We start from an 80-residue helical minibinder, which lays its first and third helices across the protein component of ribonuclease P from Bacteroidota.

Here is the target: MSEFRFRRGERLKSHQEISRLFGRGSQSIGKYPLRLVWREMSKRRSLYPVQFALSVPKKRFKRAVVRNRLRRRIREAWRLHKHELYARLPDDAPQLAWMVIYVGREEHDYDRIARSMRKLITQFSESYQAGSTSFK

And here is the starting design: NEEKEEQEMFKRILEIMEPYAIELGEAKTPEELLEEYERVKEEIKNLDIDEELREEVLEMAEILVDQLKELIEEEEEEQQ

Computed backbone of the complex, before any changes:
């Protein structure tokens, strides 16, 4: 039960770290209708492995009701599956900043969004482990 | 391949954004930074770059602006 809670320490709330995501050093992984933008944080800001934010851009979804529904679906998908990512990270890994952006051209249901979230987690975990120097 | 091309496009977007991102230093509040990135969006509209790249950079800037607005709103709620 507690591993599925989305705690305050898991929220990406530092404007400095959010801005750093839009600078050199960040990486991107696409799994439609989601896109992940991520980087290692400049310093650890909580005990959790990842600080998470999400975005549903206004350009395609002018109505706040629709954007809020998509936000809830993305947040729920992260809340239920983040433990799969945490289990694959080295214990001594730097804390990560994750921003998941909705890039779908239409409103997708929860199952579609959750499948893409899990694919993001899988691909990130494989790529990050392959590039890690902490085990070697 | 397509993943490599997407990563290269992403890197080009960040190179354009990087000079503006530096100004998030400790001296600026989230409100000051929001004003700065609204101005940055106007500068991006006038850059001499192809239209596809401009659209991608503007979308990324809008995402940043929206995140800053959310931070400001959360801080106001916590102070009340």
């Amino acid at each position: 039960m507690s591993e599925f809670r989305f705690r305050r320490g898991e929220r990406l709330k530092s404007h400095q770290e959010i801005s750093r995501l839009f600078g050199r050093g960040s990486q991107s992984i696409g799994k439609y209708p989601l896109r992940l933008v991520w980087r290692e944080m400049s310093k650890r800001r909580s005990l959790y492995p990842v600080q998470f934010a999400l975005s549903v851009p206004k350009k395609r979804f002018k109505r706040a009701v629709v954007r809020n529904r998509l936000r809830r679906r993305i947040r729920e998908a992260w809340r239920l599956h983040k433990h799969e990512l945490y289990a694959r990270l080295p214990d001594d890994a730097p804390q990560l900043a994750w921003m998941v952006i909705y890039v779908g051209r239409e409103e997708h249901d929860y199952d579609r969004i959750a499948r893409s979230m899990r694919k993001l987690i899988t691909q990130f975990s494989e790529s990050y482990q392959a590039g890690s120097t902490s085990f070697k | 391949n397509e993943e490599k091309e997407e990563q290269e496009m992403f890197k080009r977007i960040l190179e354009i954004m990087e000079p503006y991102a530096i100004e998030l230093g400790e001296a600026k509040t989230p409100e000051e930074l929001l004003e700065e990135y609204e101005r940055v969006k106007e500068e991006i509209k006038n850059l001499d770059i192809d239209e596809e790249l401009r659209e991608e950079v503007l979308e990324m800037a809008e995402i940043l602006v929206d995140q800053l607005k959310e931070l400001i709103e959360e801080e106001e709620e916590e102070q009340q």

Every structure and binding effect that follows comes from computation; none was measured. The binder's Leu14, Met17, Met60, Ile63 and Leu64 gather around the target's Phe22, with lysines and arginines bordering the site. Each round mutates the best design so far, the incumbent.

We begin with L64K. The binder's Leu64, on the third helix, rests against the target's Ile18 and Phe22. The substitution is predicted to reduce affinity sharply. Lysine hydrogen-bonds to the target backbone at Ser19 and Leu21 but leaves Ile18, and those bonds probably cannot repay the cost of putting a charge in a greasy site.

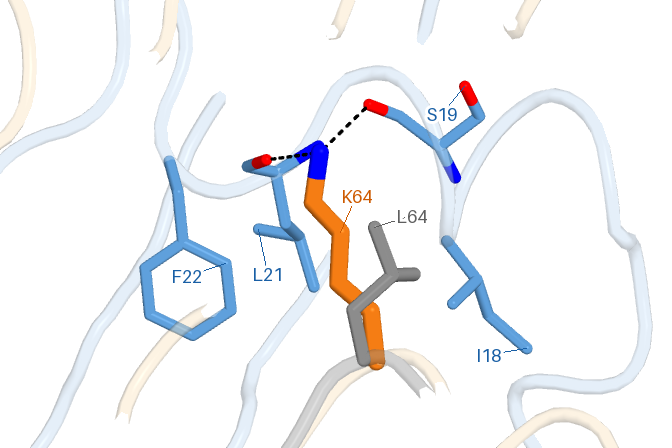
L64K beside the target's Ile18, Ser19, Leu21 and Phe22, with the old side chain gray, the new one orange and target residues blue. These views use one predicted model apiece and draw its polar contacts as dashes; the text counts only contacts that most of the models share.

Round two combines F10D and M17Q on the first helix. Phe10 lies over the target's Ser26, Gln27, Ser28 and Val37, and Met17 touches its Phe22. Of the two designs, the better predicted binder is the incumbent. Asp10 pairs with the target's Arg35, Gln17 only grazes Phe22, and the binder shifts. Lost hydrophobic packing is a likely cause, though we cannot divide the blame.

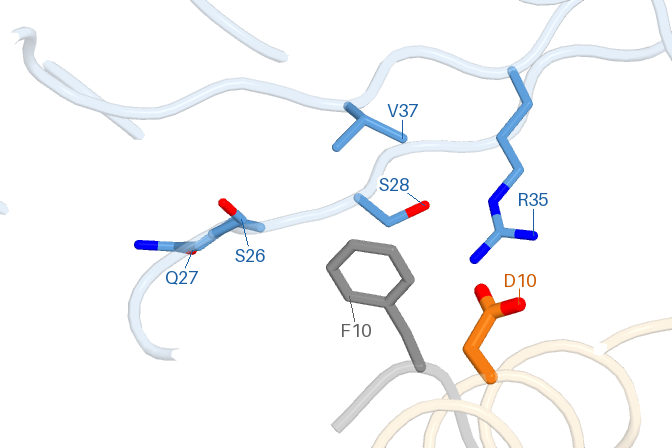
F10D with the target's Ser26, Gln27, Ser28, Arg35 and Val37.

Round three returns to the leucine on the target's Ile18 and Phe22, with L64F. When it is introduced, the modelled complex is tighter. The ring keeps both partners and adds Ser19, while the binder's Glu18 gains a salt bridge to the target's Arg24. Phenylalanine may fill the site more fully in this setting, and we carry it forward.

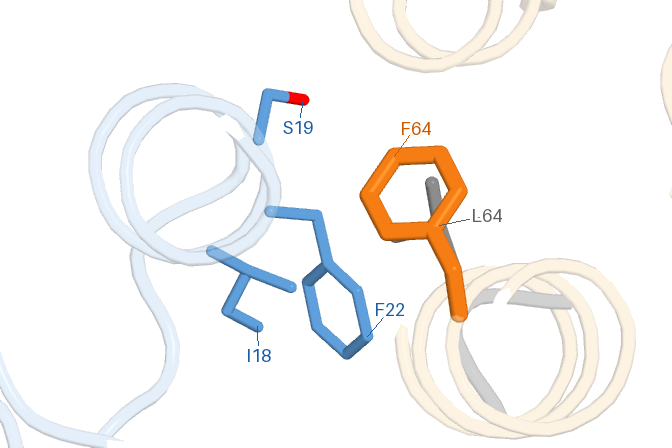
L64F with the target's Ile18, Ser19 and Phe22.

Next come A21L and L71A together. The binder's Ala21 touches the target's Phe22, and Leu71, on the third helix, leans on its Lys13 and His15. The pair lowers predicted affinity. Leu21 reaches no new partner, while Ala71 hardly reaches Lys13, His15 or Ile18. Crowding at one site, a gap at the other, or both could be responsible.

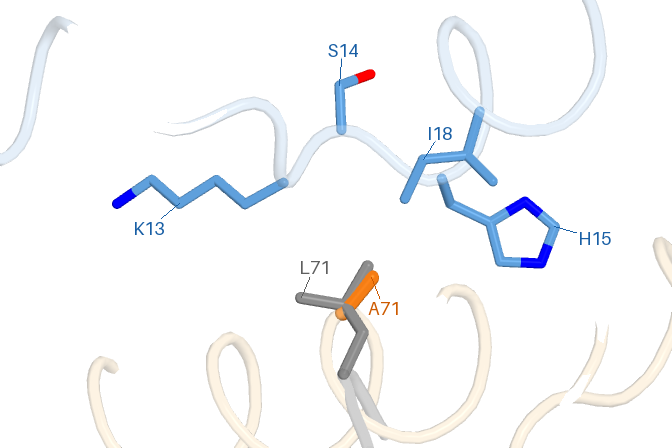
L71A with the target's Lys13, Ser14, His15 and Ile18.

Round five pairs E3M with E18D. Glu3, near the binder's tip, brushes the target's Gln123. Glu18 lies against the target's Gly23 and Arg24, holding the arginine by both a backbone hydrogen bond and a salt bridge. Between incumbent and variant, the prediction favors neither. Met3 stays peripheral and Asp18 preserves the glutamate's interactions, so a shorter acid seems to serve. We keep the incumbent.

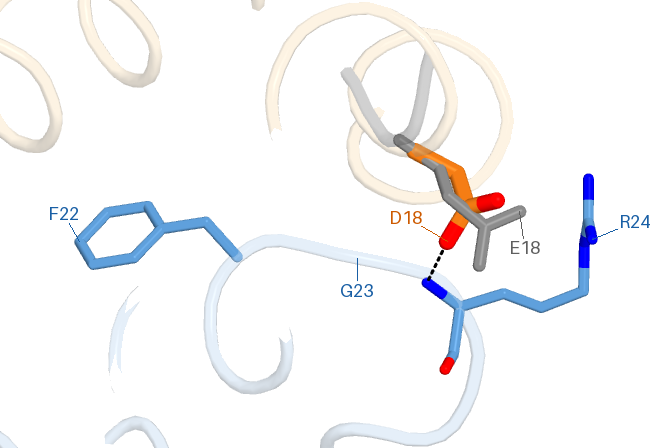
E18D with the target's Phe22, Gly23 and Arg24.

Now A21I alone, replacing the first-helix alanine that touches the target's Phe22. With it, the computed complex is weaker. Isoleucine meets Ser19 instead, and the binder's Ile72 and Glu75 lose the target's His15. Both larger side chains tried here appear in poorer designs, which suggests there is little room.

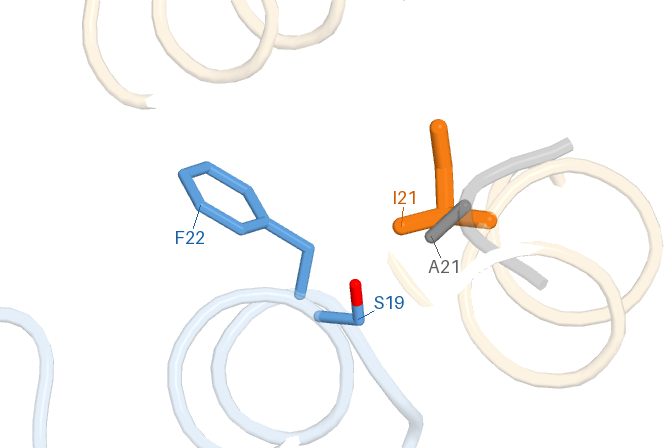
A21I with the target's Ser19 and Phe22.

Round seven is F10M, at the ring now resting on the target's Gln27, Ser28 and Val37. This substitution greatly reduces predicted affinity. Methionine keeps Val37 and reaches Arg35, but gives up Gln27 and Ser28. Being hydrophobic is apparently not enough: this stretch of strand may need a broad, flat ring.

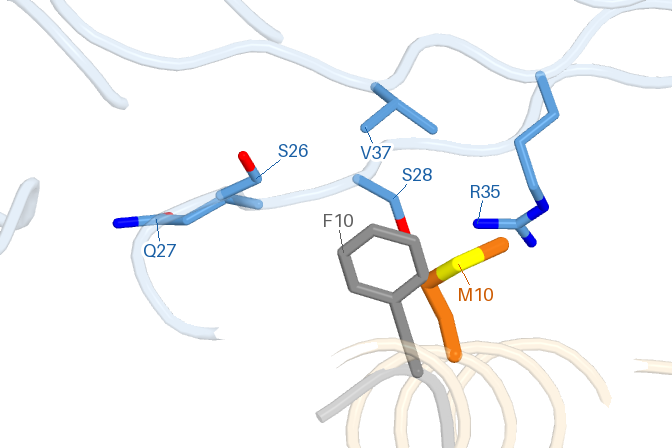
F10M with the target's Ser26, Gln27, Ser28, Arg35 and Val37.

One helical turn along is L14F, where leucine contacts the target's Phe22, Gly23 and Ser26. Of the two designs, the better predicted binder is the variant. Phenylalanine keeps those neighbors and extends to Val37, which the binder's Phe10 relinquishes; the binder's Glu3 and Glu6 also make new contacts with the target's Arg35. The larger ring plausibly covers the hydrophobic patch better. The incumbent now carries L64F and L14F.

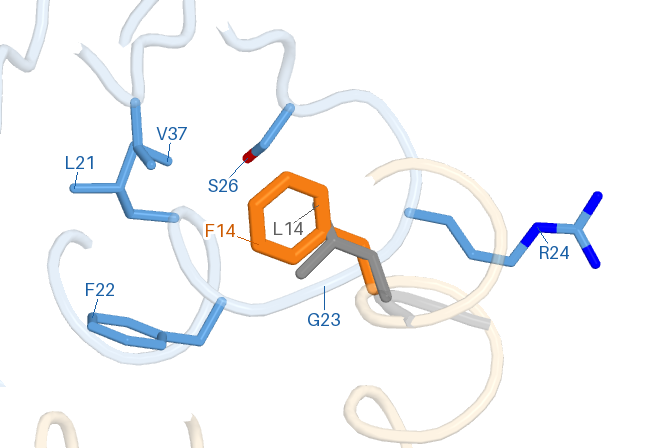
L14F with the target's Leu21, Phe22, Gly23, Arg24, Ser26 and Val37.

Round nine, E6M, replaces a first-helix glutamate that lies along the target's Arg35 and forms a salt bridge with it. In the model, binding is essentially no different. Methionine retains the packing without the charge, suggesting that this ion pair at the edge contributes little. The incumbent stays.

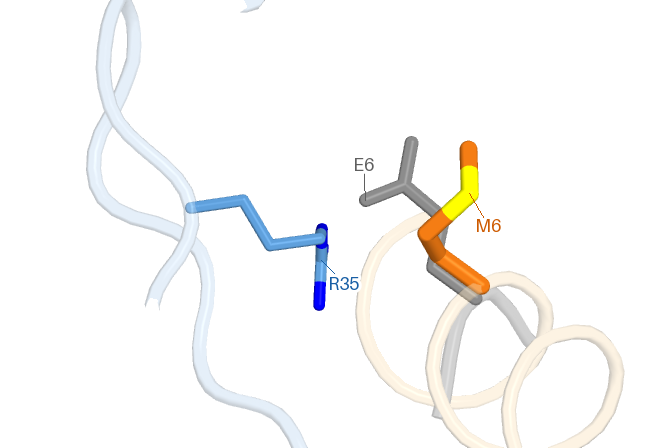
E6M with the target's Arg35.

Round ten brings L71K and E78H. Leu71 sits against the target's Lys13 and His15, while Glu78, near the binder's end, skims its Arg8. Together they are predicted to reduce affinity severely. Lys71 contacts Lys13 and Ile18 but loses His15, and His78 finds no stable partner. Placing lysine against lysine is the likelier problem, although neither mutation is tested alone.

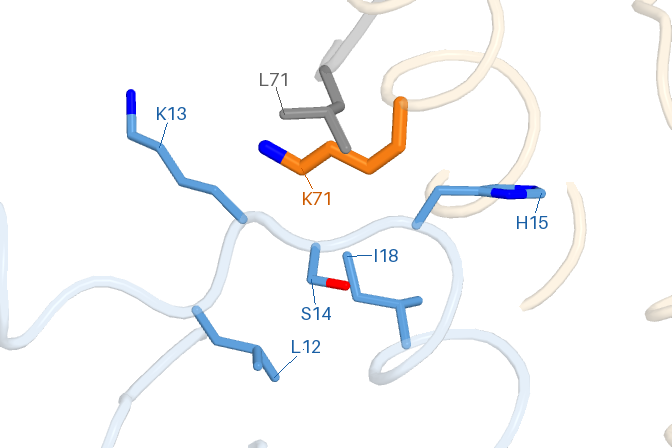
L71K with the target's Leu12, Lys13, Ser14, His15 and Ile18.

Then Q67L. The binder's Gln67, midway along the third helix, hydrogen-bonds to the backbone of the target's Leu54 and touches its Met99. Of the two designs, the incumbent is the better predicted binder by far. Leucine packs against Ile18 and Met99 but cannot make that bond. We can infer that covering a polar backbone group without giving it a partner costs more than the extra packing returns.

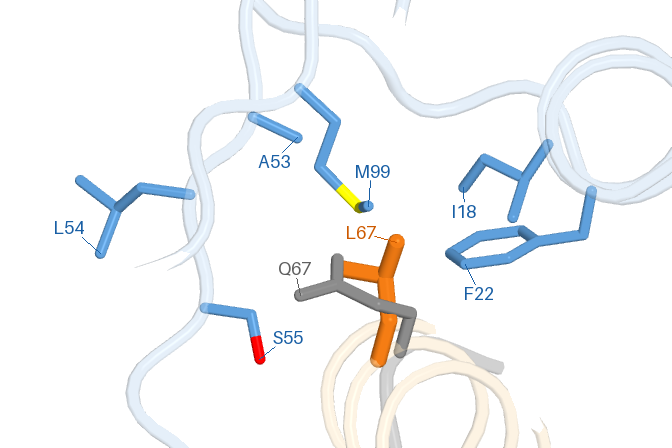
Q67L with the target's Ile18, Phe22, Ala53, Leu54, Ser55 and Met99.

Round twelve is E3Q. In this incumbent, Glu3 bonds to the backbone of the target's Gly30 and pairs with its Arg35. When glutamine is introduced, the predicted complex is about as tight as before. Both interactions disappear, leaving a glancing contact with Gln123. Bonds at a helix tip probably compete with water and count for little. Nothing is carried forward.

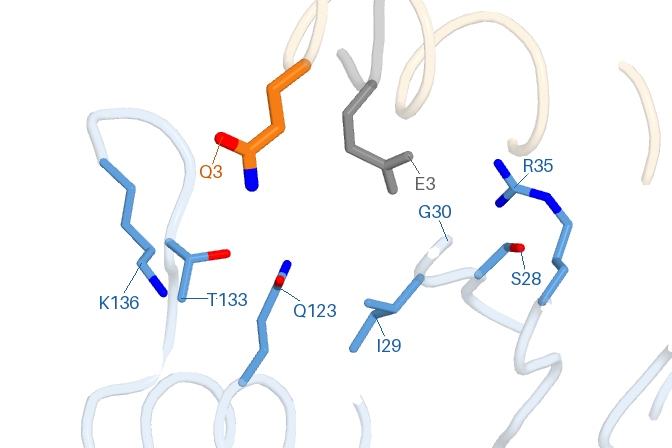
E3Q with the target's Ser28, Ile29, Gly30, Arg35, Gln123, Thr133 and Lys136.

With F64W we enlarge the ring that sits on the target's Ile18, Ser19 and Phe22. The substitution is neutral for predicted affinity. Tryptophan stays on Ser19 and Phe22 and adds a hydrogen bond to the serine, but loses Ile18. The gain and loss may cancel, and Phe64 remains.

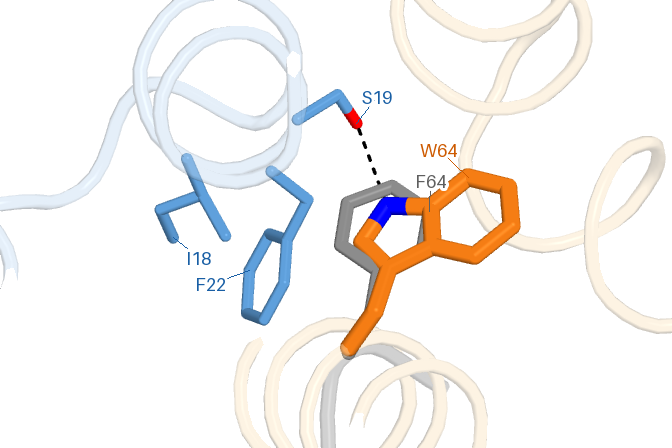
F64W with the target's Ile18, Ser19 and Phe22.

Round fourteen, E18Q, changes the glutamate that lies against the target's Arg24 and bonds to its backbone. Between the two designs, the prediction strongly favors the incumbent. Glutamine still hydrogen-bonds to Arg24, but the binder shifts, and its Phe14 leaves the target's Ser26. Since aspartate is tolerated here, negative charge near the arginine seems to help hold the first helix in place.

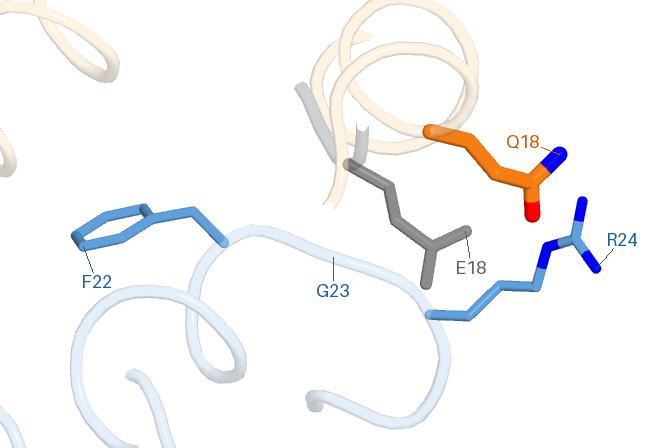
E18Q with the target's Phe22, Gly23 and Arg24.

Round fifteen combines E18A and E78Y, replacing that same partner of the target's Arg24 and the glutamate that skims its Arg8. With both introduced, the modelled complex is weaker. Ala18 touches Arg24 without a hydrogen bond, the binder's Glu15 picks up a salt bridge to that arginine, and Tyr78 remains marginal. This fits a preference for an acid at position 18, with Glu15 perhaps softening the loss, though the tyrosine's share is unknown.

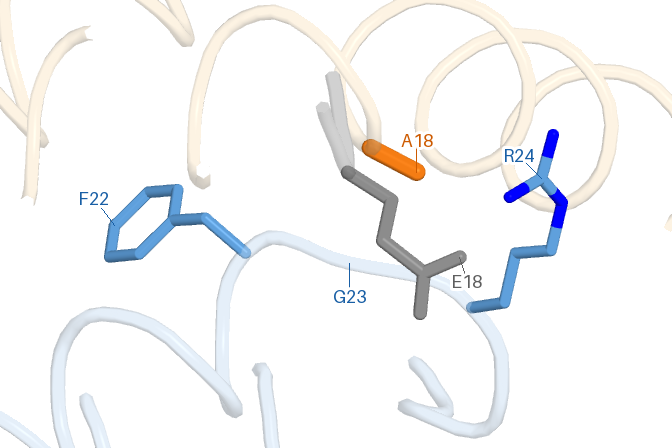
E18A with the target's Phe22, Gly23 and Arg24.

Round sixteen pairs L24M with E59F. The binder's Leu24 has no lasting contact with the target, and Glu59, on the third helix, only grazes the target's Pro57. The pair enhances predicted affinity. Met24 still makes no steady contact, but Phe59 settles against the target's Pro57, Arg60, Ile101 and Val103, and the binder's Met60 gains the target's Val37. Covering this largely nonpolar patch is the probable explanation, though no variant separates the mutations. Both join the incumbent.

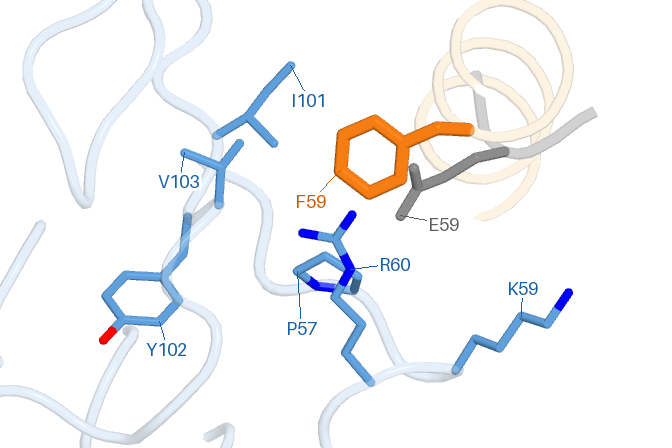
E59F with the target's Pro57, Lys59, Arg60, Ile101, Tyr102 and Val103.

Round seventeen, F64L, restores leucine in place of the ring on the target's Ile18, Ser19 and Phe22. Of the two designs, neither is clearly the better predicted binder. Leucine holds Ile18 and Phe22, while the binder's Ala21 gains a backbone hydrogen bond to the target's Ser19. The ring's earlier advantage may therefore depend on the surrounding sequence. We keep Phe64.

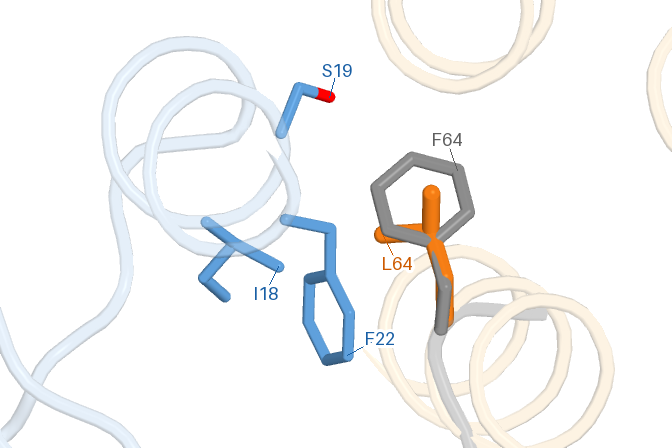
F64L with the target's Ile18, Ser19 and Phe22.

The best design overall carries L14F, L24M, E59F and L64F. It is predicted to bind far better than the starting design, and its interface is modelled with confidence.

Here is its sequence: NEEKEEQEMFKRIFEIMEPYAIEMGEAKTPEELLEEYERVKEEIKNLDIDEELREEVLFMAEIFVDQLKELIEEEEEEQQ

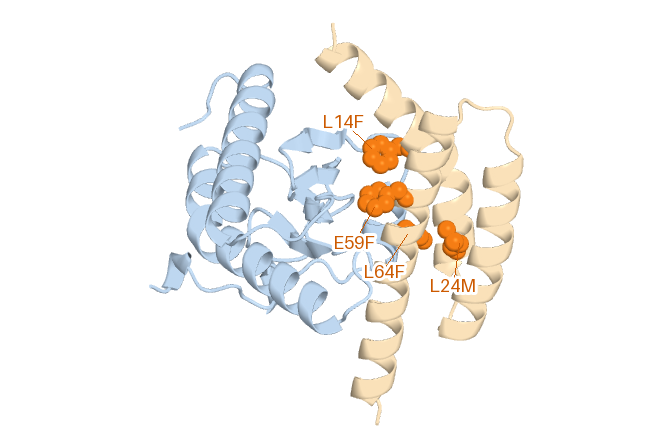
The whole final complex, with the target pale blue, the binder pale orange and side chains that differ from the start as orange spheres.

So what does this target want? The predictions favor a hydrophobic core around its Phe22, supplied by the binder's Phe14, Met17, Met60, Ile63 and a large uncharged residue at 64, where phenylalanine, tryptophan and leucine can all serve. They favor aromatic rings on the flanks too: Phe10 over the target's Ser28 and, with the caveat of a paired mutation, Phe59 over its Pro57, Ile101 and Val103.

Among polar contacts, they favor glutamine at binder position 67, bonding to the target's Leu54 backbone, and an acid at 18, facing its Arg24. Position 21 does best as a small residue, and 71 probably as leucine against the target's Lys13 and His15. The charges at binder positions 3 and 6 look dispensable. What the predictions advise against is lysine in the core, bulk at 21, losing the ring at 10, and removing the acid at 18 or the hydrogen bond at 67, even when the replacement makes new contacts of its own.